# Side-chain replacements in a nanobody against a Gimesia DUF3806 protein

The starting design was a 120-residue nanobody (VHH) that had no well-defined placement on its target, a DUF3806 domain-containing protein from Gimesia. Every structure and binding outcome here came from prediction rather than measurement.

Target sequence, possibly a single domain of the protein: MSERQQFQDWLDYLPDFLQEFQSFMDESDQEYDYSPESLDALEEWILSHYQDTDDLLKKSESQILNLLACYIGETIIKIKGGQWELDEEPDSVYYGLPVIVLPPYGDTVCPITLATASADRRTGDFLSSLACSEE

Starting nanobody: QVQLQESGGGLVQPGGSLRLSCAASGFTFSNRSMYWVRQAPEKGLEWVSTIAFFEGITYYKDSVKGRFTVSRDNAKNTLYLQMNSLKPEDAAQYYCATLVREGLPTYLYRGQGTQVTVSS

Folding the sequences together gives this model.
Amino acid sequence: MSERQQFQDWLDYLPDFLQEFQSFMDESDQEYDYSPESLDALEEWILSHYQDTDDLLKKSESQILNLLACYIGETIIKIKGGQWELDEEPDSVYYGLPVIVLPPYGDTVCPITLATASADRRTGDFLSSLACSEE
Amino acid sequence: QVQLQESGGGLVQPGGSLRLSCAASGFTFSNRSMYWVRQAPEKGLEWVSTIAFFEGITYYKDSVKGRFTVSRDNAKNTLYLQMNSLKPEDAAQYYCATLVREGLPTYLYRGQGTQVTVSS
């Protein structure tokens, strides 16, 4: 199966992954409503469960990392616009990863790496600051 | 290497039942979310059911809820979909799927599929 077909299957499943995310987080009192505030809550959750990027990148965490990336990405789209794409540029640091292409200039962000960066920077507002930034 | 092999499809009359199986190998089956998806002619891939890696929770597309049941047998590395009260709209190629990680990113991998045909 090609990387393009794998990405398309992943994208077709995105609504399922978002539902799975909501159920996974259901035991918290926090509502995950695709708001900047929900990104702060999600970041708090990440910081309480992971110490750094390496912790989140463990193979045992791949299911959770996928759910985090789906939610972060959809929240960015709701706030800034844009759309999911597969990064197919061979020299890109995001090569082979799902990215969001942002209006109006087409610059990209990678929700997988945003999740891991939040665990590393440990500021508590990294995700919401990025989602709400003008640049 | 991850492998998924679906079986149990066939021809059934409306209102009938089928049980699909998905034999899994090449990964630790018991701690993976597994998915059933289907594709009808000229349509995209449609999610049908999930059995989550956490707490044994299951999810279903609204149109199959109450008629389909997803389950797993970790001792046999096998995923099942019990399909009852089948309708013509359920006719499709059915696939099992899981997330496969090889570094970054995580990919959705599916097997070859098994055909379900519902005809009167």

Residues are numbered sequentially along each chain, without an antibody numbering scheme. All replacements were in the binder, whose variable loops are CDR1, CDR2 and CDR3.

## Round 1: E55R

The E55R variant's predicted engagement with the target intensified greatly. The nanobody now took up a defined position, with R55 in CDR2 lying against target E27, forming a salt bridge with it and hydrogen-bonding to the backbone of target S23.

Arginine is long and positively charged, which suits this acidic patch, and it plausibly anchored an interface that was still marginal. E55R was carried forward.

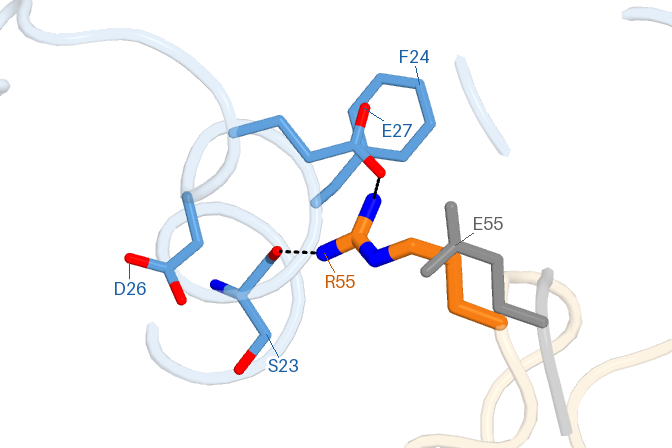
E55R beside target S23, F24, D26 and E27, with the old side chain gray, the new one orange and target residues blue. Each close-up shows one of several predicted models, with close polar atoms joined by dashes; the description keeps to bonds found in a majority of the models.

## Round 2: T50E

T50E was evaluated for its effect on predicted binding, and the call was strongly unfavorable. In CDR2, T50 had hydrogen-bonded to target D16; with glutamate there, the nanobody could no longer be placed reliably.

A threonine hydroxyl can donate a hydrogen bond to aspartate, whereas a larger, negatively charged glutamate would probably repel it. T50 stayed.

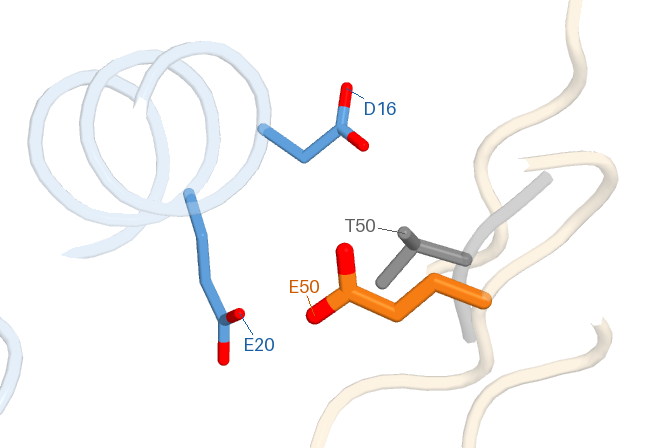
T50E with target D16 and E20.

## Round 3: L99V

Built from the best design so far, the L99V variant was predicted to be the weaker binder. L99 in CDR3 had rested against target F17 and N66. Valine kept both and added target Q63, but binder N31 and S33 lost their backbone hydrogen bonds to Q63, and binder F53 left target L67.

The shorter, beta-branched side chain may have shifted how the neighboring loops sat, at a cost that new contacts from binder S33 and Y35 did not repay. Leucine was retained.

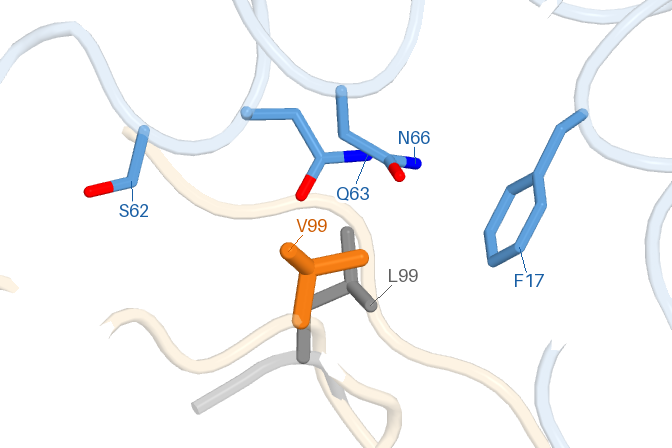
L99V among target F17, S62, Q63 and N66.

## Round 4: R55G

The R55G variant's modelled binding was far weaker than that of the best design so far. Arginine's links to target S23 and E27 disappeared, and the complex had no dependable arrangement.

Glycine offers no side chain and makes a loop more flexible, so the design probably lost an anchor it needed at this stage. R55 stayed.

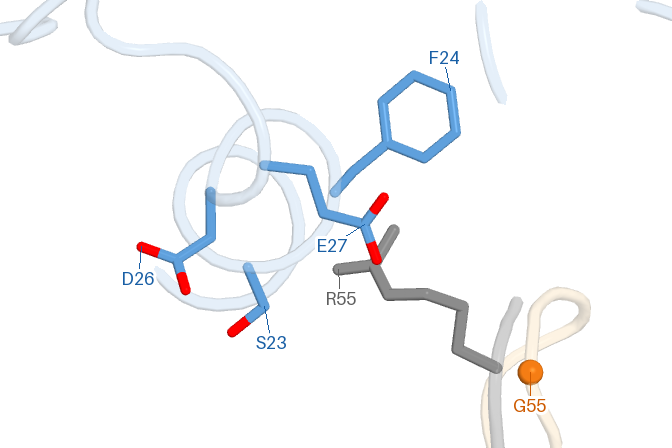
R55G near target S23, F24, D26 and E27.

## Round 5: Y107L

With Y107L in place, computed binding was weaker than for the best design so far. Y107 in CDR3 had touched target Q6, and leucine reached target E3 and F7 as well.

Elsewhere, hydrogen bonds were reshuffled. Some formed, but those from binder N31 to target Q63, binder Y59 to target E20 and binder R101 to target L57 were lost. These distant losses may have outweighed the local gain, and the replacement was dropped.

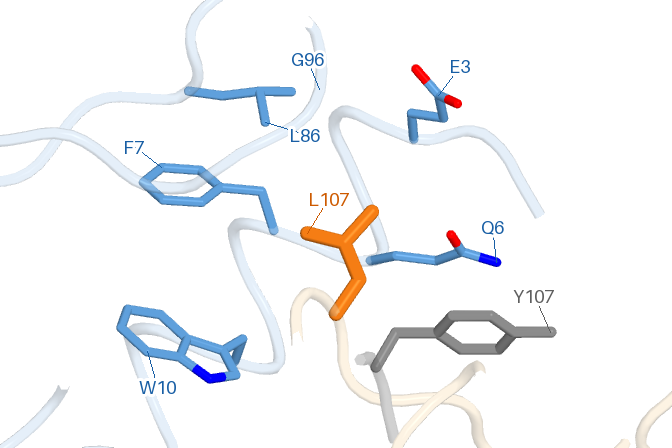
Y107L with nearby target residues, including E3, Q6, F7 and W10.

## Round 6: A97W

Carrying A97W, the modelled complex appeared less stable than the best design so far. A97, at the base of CDR3, had made no lasting contact with the target. Tryptophan reached target D9 and Y13, but binder R110 lost its salt bridge to D9, binder T50 its hydrogen bond to target D16, and binder P105 its contact with target L97.

The bulky ring probably wedged these partners apart. Alanine was kept.

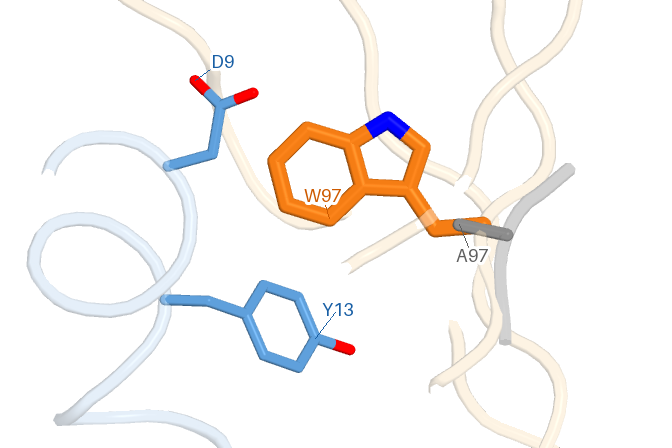
A97W beside target D9 and Y13.

## Round 7: I57S

The I57S variant's predicted engagement with the target remained about steady. At this CDR2 position, isoleucine and serine both only grazed target S23, while binder Y59 traded contacts with target Q19 and E20 for contacts with S23.

Tolerance of such different side chains suggested a peripheral position. I57 stayed.

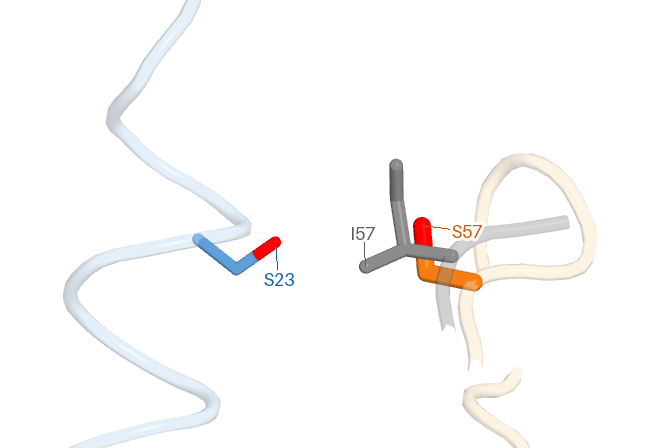
I57S next to target S23.

## Round 8: T106F

For T106F, the predicted effect on binding was favorable. T106 in CDR3 had only skimmed target W10, S62 and N66. Phenylalanine settled against target S62, L65, N66 and I112, although binder F53 lost touch with target L67.

The aromatic ring likely covered a partly hydrophobic surface that threonine was too small to fill. T106F joined E55R in the best design so far.

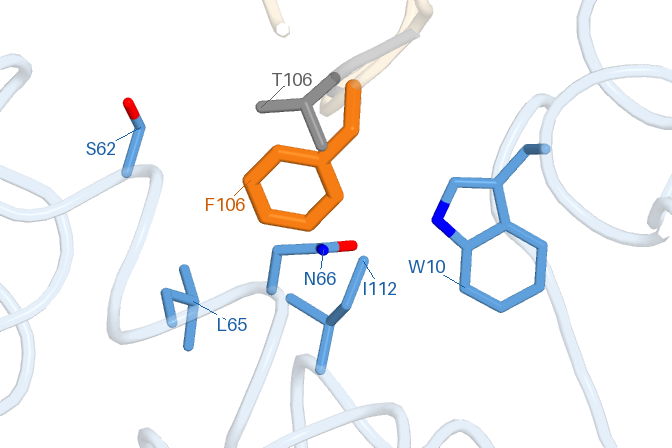
T106F among target W10, S62, L65, N66 and I112.

## Round 9: R55Y

The R55Y variant, made from the best design so far, was predicted to be much the weaker binder. Tyrosine hydrogen-bonded to target E27 but lacked arginine's salt bridge and packing there, as well as its bond to the backbone of target S23.

In this background, a rigid, neutral ring apparently could not stand in for those interactions, even with a new hydrogen bond between binder S33 and target Q63. R55 was retained.

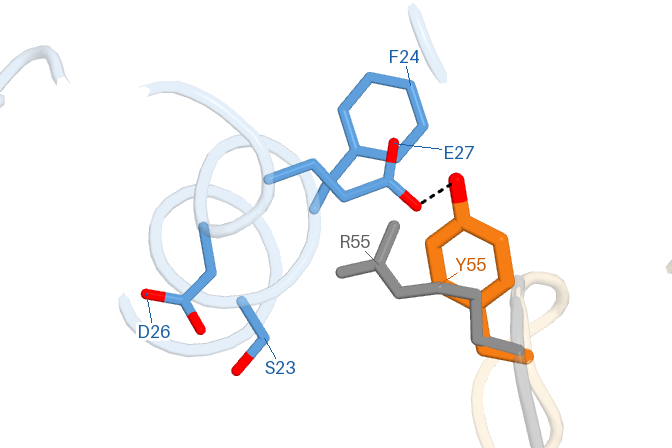
R55Y beside target S23, F24, D26 and E27.

## Round 10: R32H

The R32H variant's computed binding was stronger than that of the best design so far. R32 in CDR1 had leaned on target Q63; histidine did so too and added a hydrogen bond. The backbone of binder L99 also bonded to Q63, binder Y59 bonded to target S23, and binder F53 regained target L67. Against this, binder N31 lost its backbone bond to Q63, and L99 left target F17.

The compact, polar ring may have let the loops fit better around Q63. R32H was carried forward.

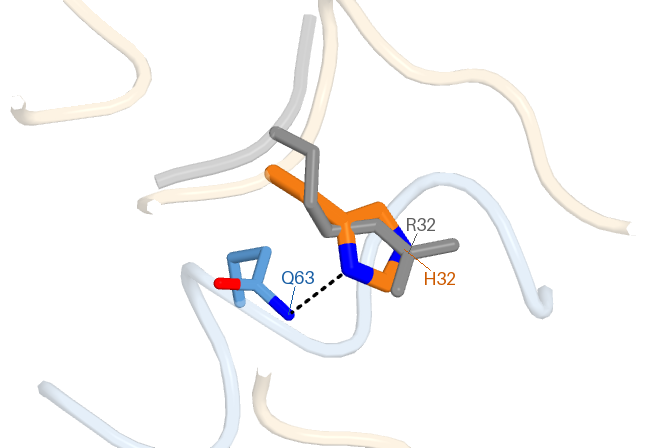
R32H with target Q63.

## Round 11: F54M

With F54M in place, binding was expected to be far weaker than for the best design so far. F54 in CDR2 had spanned target E20, S23 and F24, whereas methionine touched only F24.

Both side chains are hydrophobic, so shape probably mattered: a broad, flat ring can cover adjacent helical turns that a thin, flexible chain misses. F54 stayed.

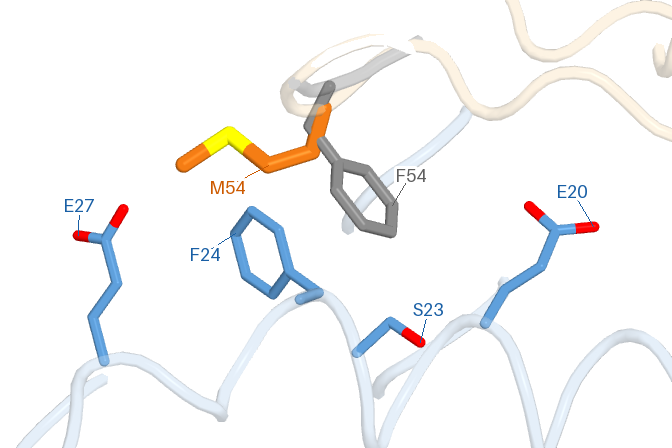
F54M near target E20, S23, F24 and E27.

## Round 12: Y107F

Carrying Y107F, the predicted complex appeared about as stable as the best design so far. Phenylalanine preserved the contact with target Q6, and binder Y59 gained packing against target S23.

The tyrosine hydroxyl therefore seemed to contribute little. Y107 remained.

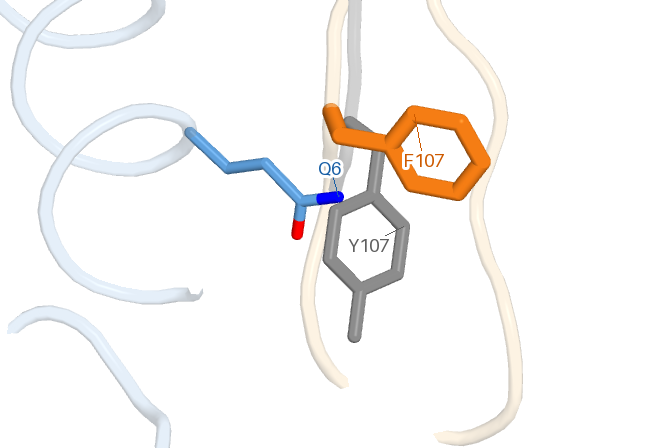
Y107F beside target Q6.

## Round 13: L99D

The L99D variant's modelled engagement with the target faded sharply. The backbone hydrogen bond to target Q63 survived, but packing against target N66 did not. Binder T50, F53 and R101 also lost contacts with target D16, L67 and L57, respectively.

Burying aspartate's charge in a space suited to leucine was probably costly and may have disturbed the wider interface. L99 was kept.

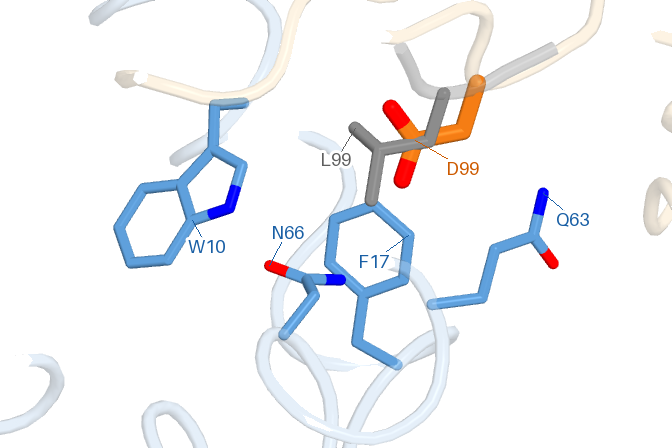
L99D among target W10, F17, Q63 and N66.

## Round 14: L108I

L108I was assessed for its effect on binding, and the prediction was favorable. In CDR3, both isomers lay against target D9 and Y13. The differences arose elsewhere: binder Y35 met target D16 and binder L99 regained target F17, while binder R101 lost a hydrogen bond to target S62.

Branching closer to the backbone may have improved the fit along the target helix, though the residue's own contacts did not explain the gain. L108I was carried forward.

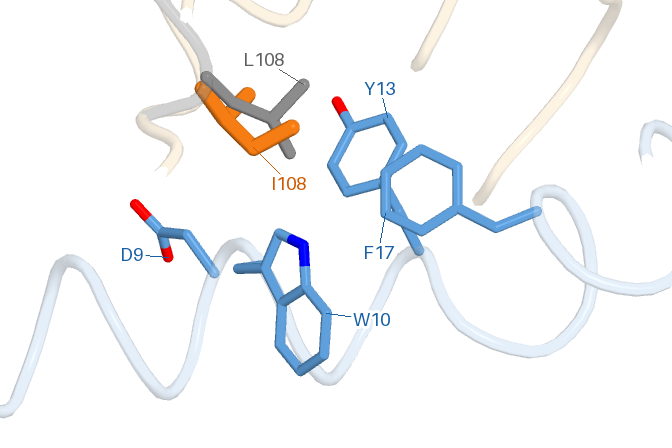
L108I with target D9, W10, Y13 and F17.

## Round 15: P105R

Built from the best design so far, the P105R variant was predicted to be neither appreciably stronger nor weaker. P105 in CDR3 had rested on target L97. Arginine instead touched target G96 and formed a salt bridge with target E3, while binder R101 gained hydrogen bonds to target S62 and the backbone of target K58.

Polar groups must shed water to pair, which may have offset these gains. Proline stayed.

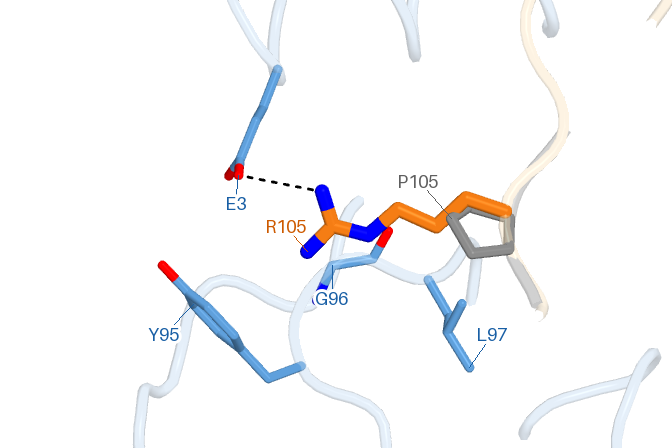
P105R near target E3, Y95, G96 and L97.

## Round 16: Y107L

In the updated background, the Y107L variant's predicted binding was on par with that of the best design so far. Leucine, like tyrosine, touched target Q6, and only the packing of binder R101 against target S62 was lost.

The hydrogen-bond losses of round 5 did not recur, perhaps because the intervening replacements held the loops more firmly. Y107 was retained.

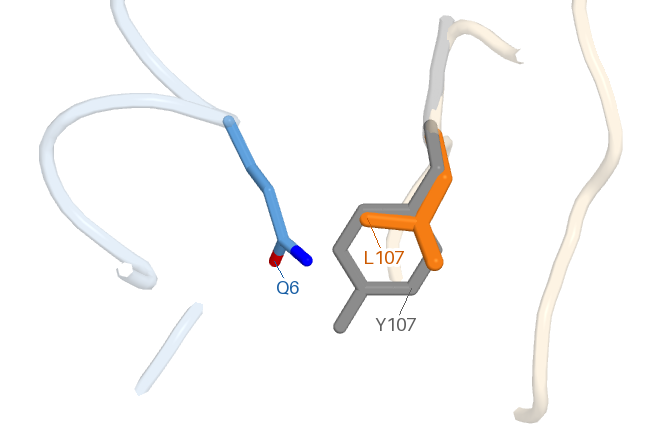
Y107L next to target Q6.

## Round 17: R55E

With R55E in place, computed binding was about the same as for the best design so far. Arginine's interactions with target S23 and E27 vanished, and glutamate made no persistent contact, so the contacts alone did not explain the result.

This reversed the replacement that had mattered so much in round 1. Plausibly, T106F+R32H+L108I now supported the interface well enough to spare that anchor. R55 nevertheless stayed.

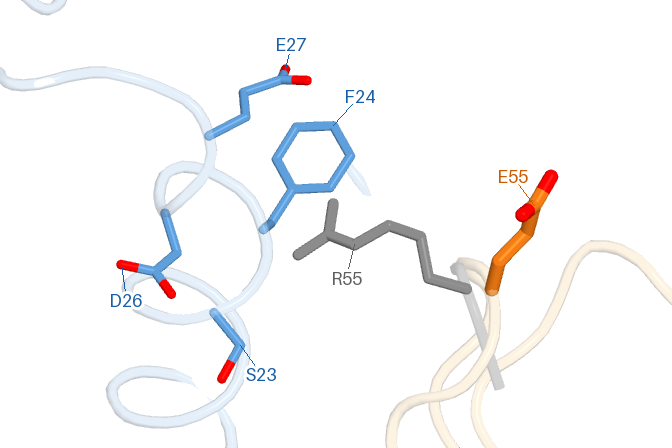
R55E beside target S23, F24, D26 and E27.

## Round 18: I108Y

Carrying I108Y, the modelled complex appeared far less stable than the best design so far. Tyrosine kept the packing against target D9 and Y13, hydrogen-bonded to Y13 and added a backbone bond to target Q6. However, binder Y35 and T50 both lost hold of target D16.

As with A97W, a large ring near Y13 probably displaced useful interactions while making its own. I108 was kept.

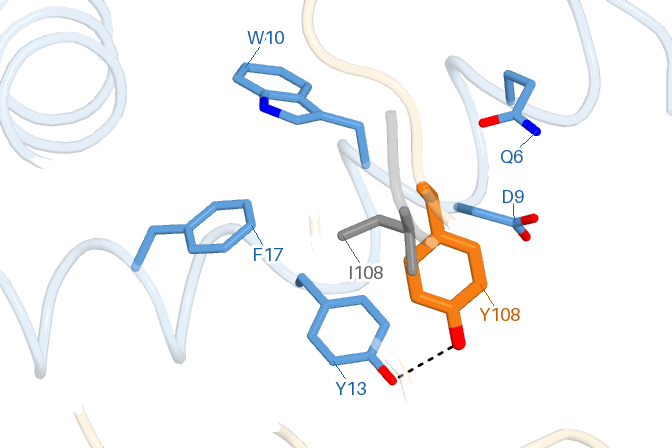
I108Y among target Q6, D9, W10, Y13 and F17.

## The design carrying R32H+E55R+T106F+L108I

The best design overall carried R32H+E55R+T106F+L108I. It had a confidently modelled interface and was predicted to bind far better than the start.

Final nanobody: QVQLQESGGGLVQPGGSLRLSCAASGFTFSNHSMYWVRQAPEKGLEWVSTIAFFRGITYYKDSVKGRFTVSRDNAKNTLYLQMNSLKPEDAAQYYCATLVREGLPFYIYRGQGTQVTVSS

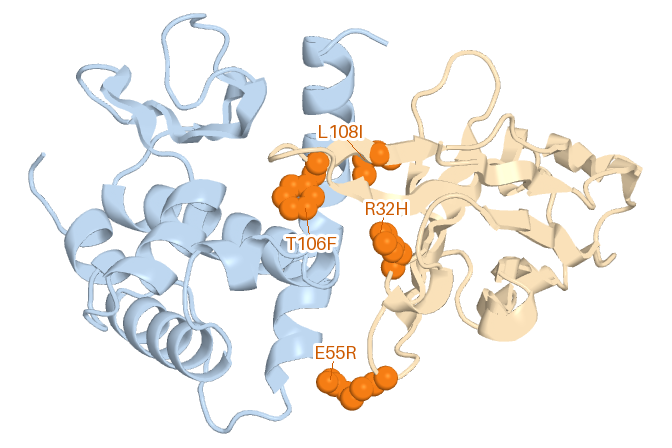
The whole final complex, with the target pale blue, the binder pale orange and the side chains of R32H+E55R+T106F+L108I as orange spheres.

## What this target wants from a binder

Along the target's acidic helical face, the predictions favor hydroxyl donors: binder T50 for target D16, and binder S33 and Y35 for target E20. Beside them, they favor an aromatic ring at binder position 54, spanning target E20, S23 and F24. Salt bridges flank this face, from binder R110 to target D9 and from binder R55 to target E27, although R55 mattered greatly only in the earlier designs.

Around target S62 to N66, the predictions favor histidine at binder position 32, leucine at 99 and phenylalanine at 106. Near target Y13, they favor a small residue at binder position 97 and isoleucine at 108. Binder positions 57 and 105 tolerated the replacements tried, as did 107 in later designs.

The predictions argue against acidic side chains at binder positions 50 and 99, large rings at 97 and 108, reduced side-chain coverage at 54 and 99, and glycine or tyrosine at 55. Above all, they favor new packing that leaves the hydrogen bond between binder T50 and target D16 intact.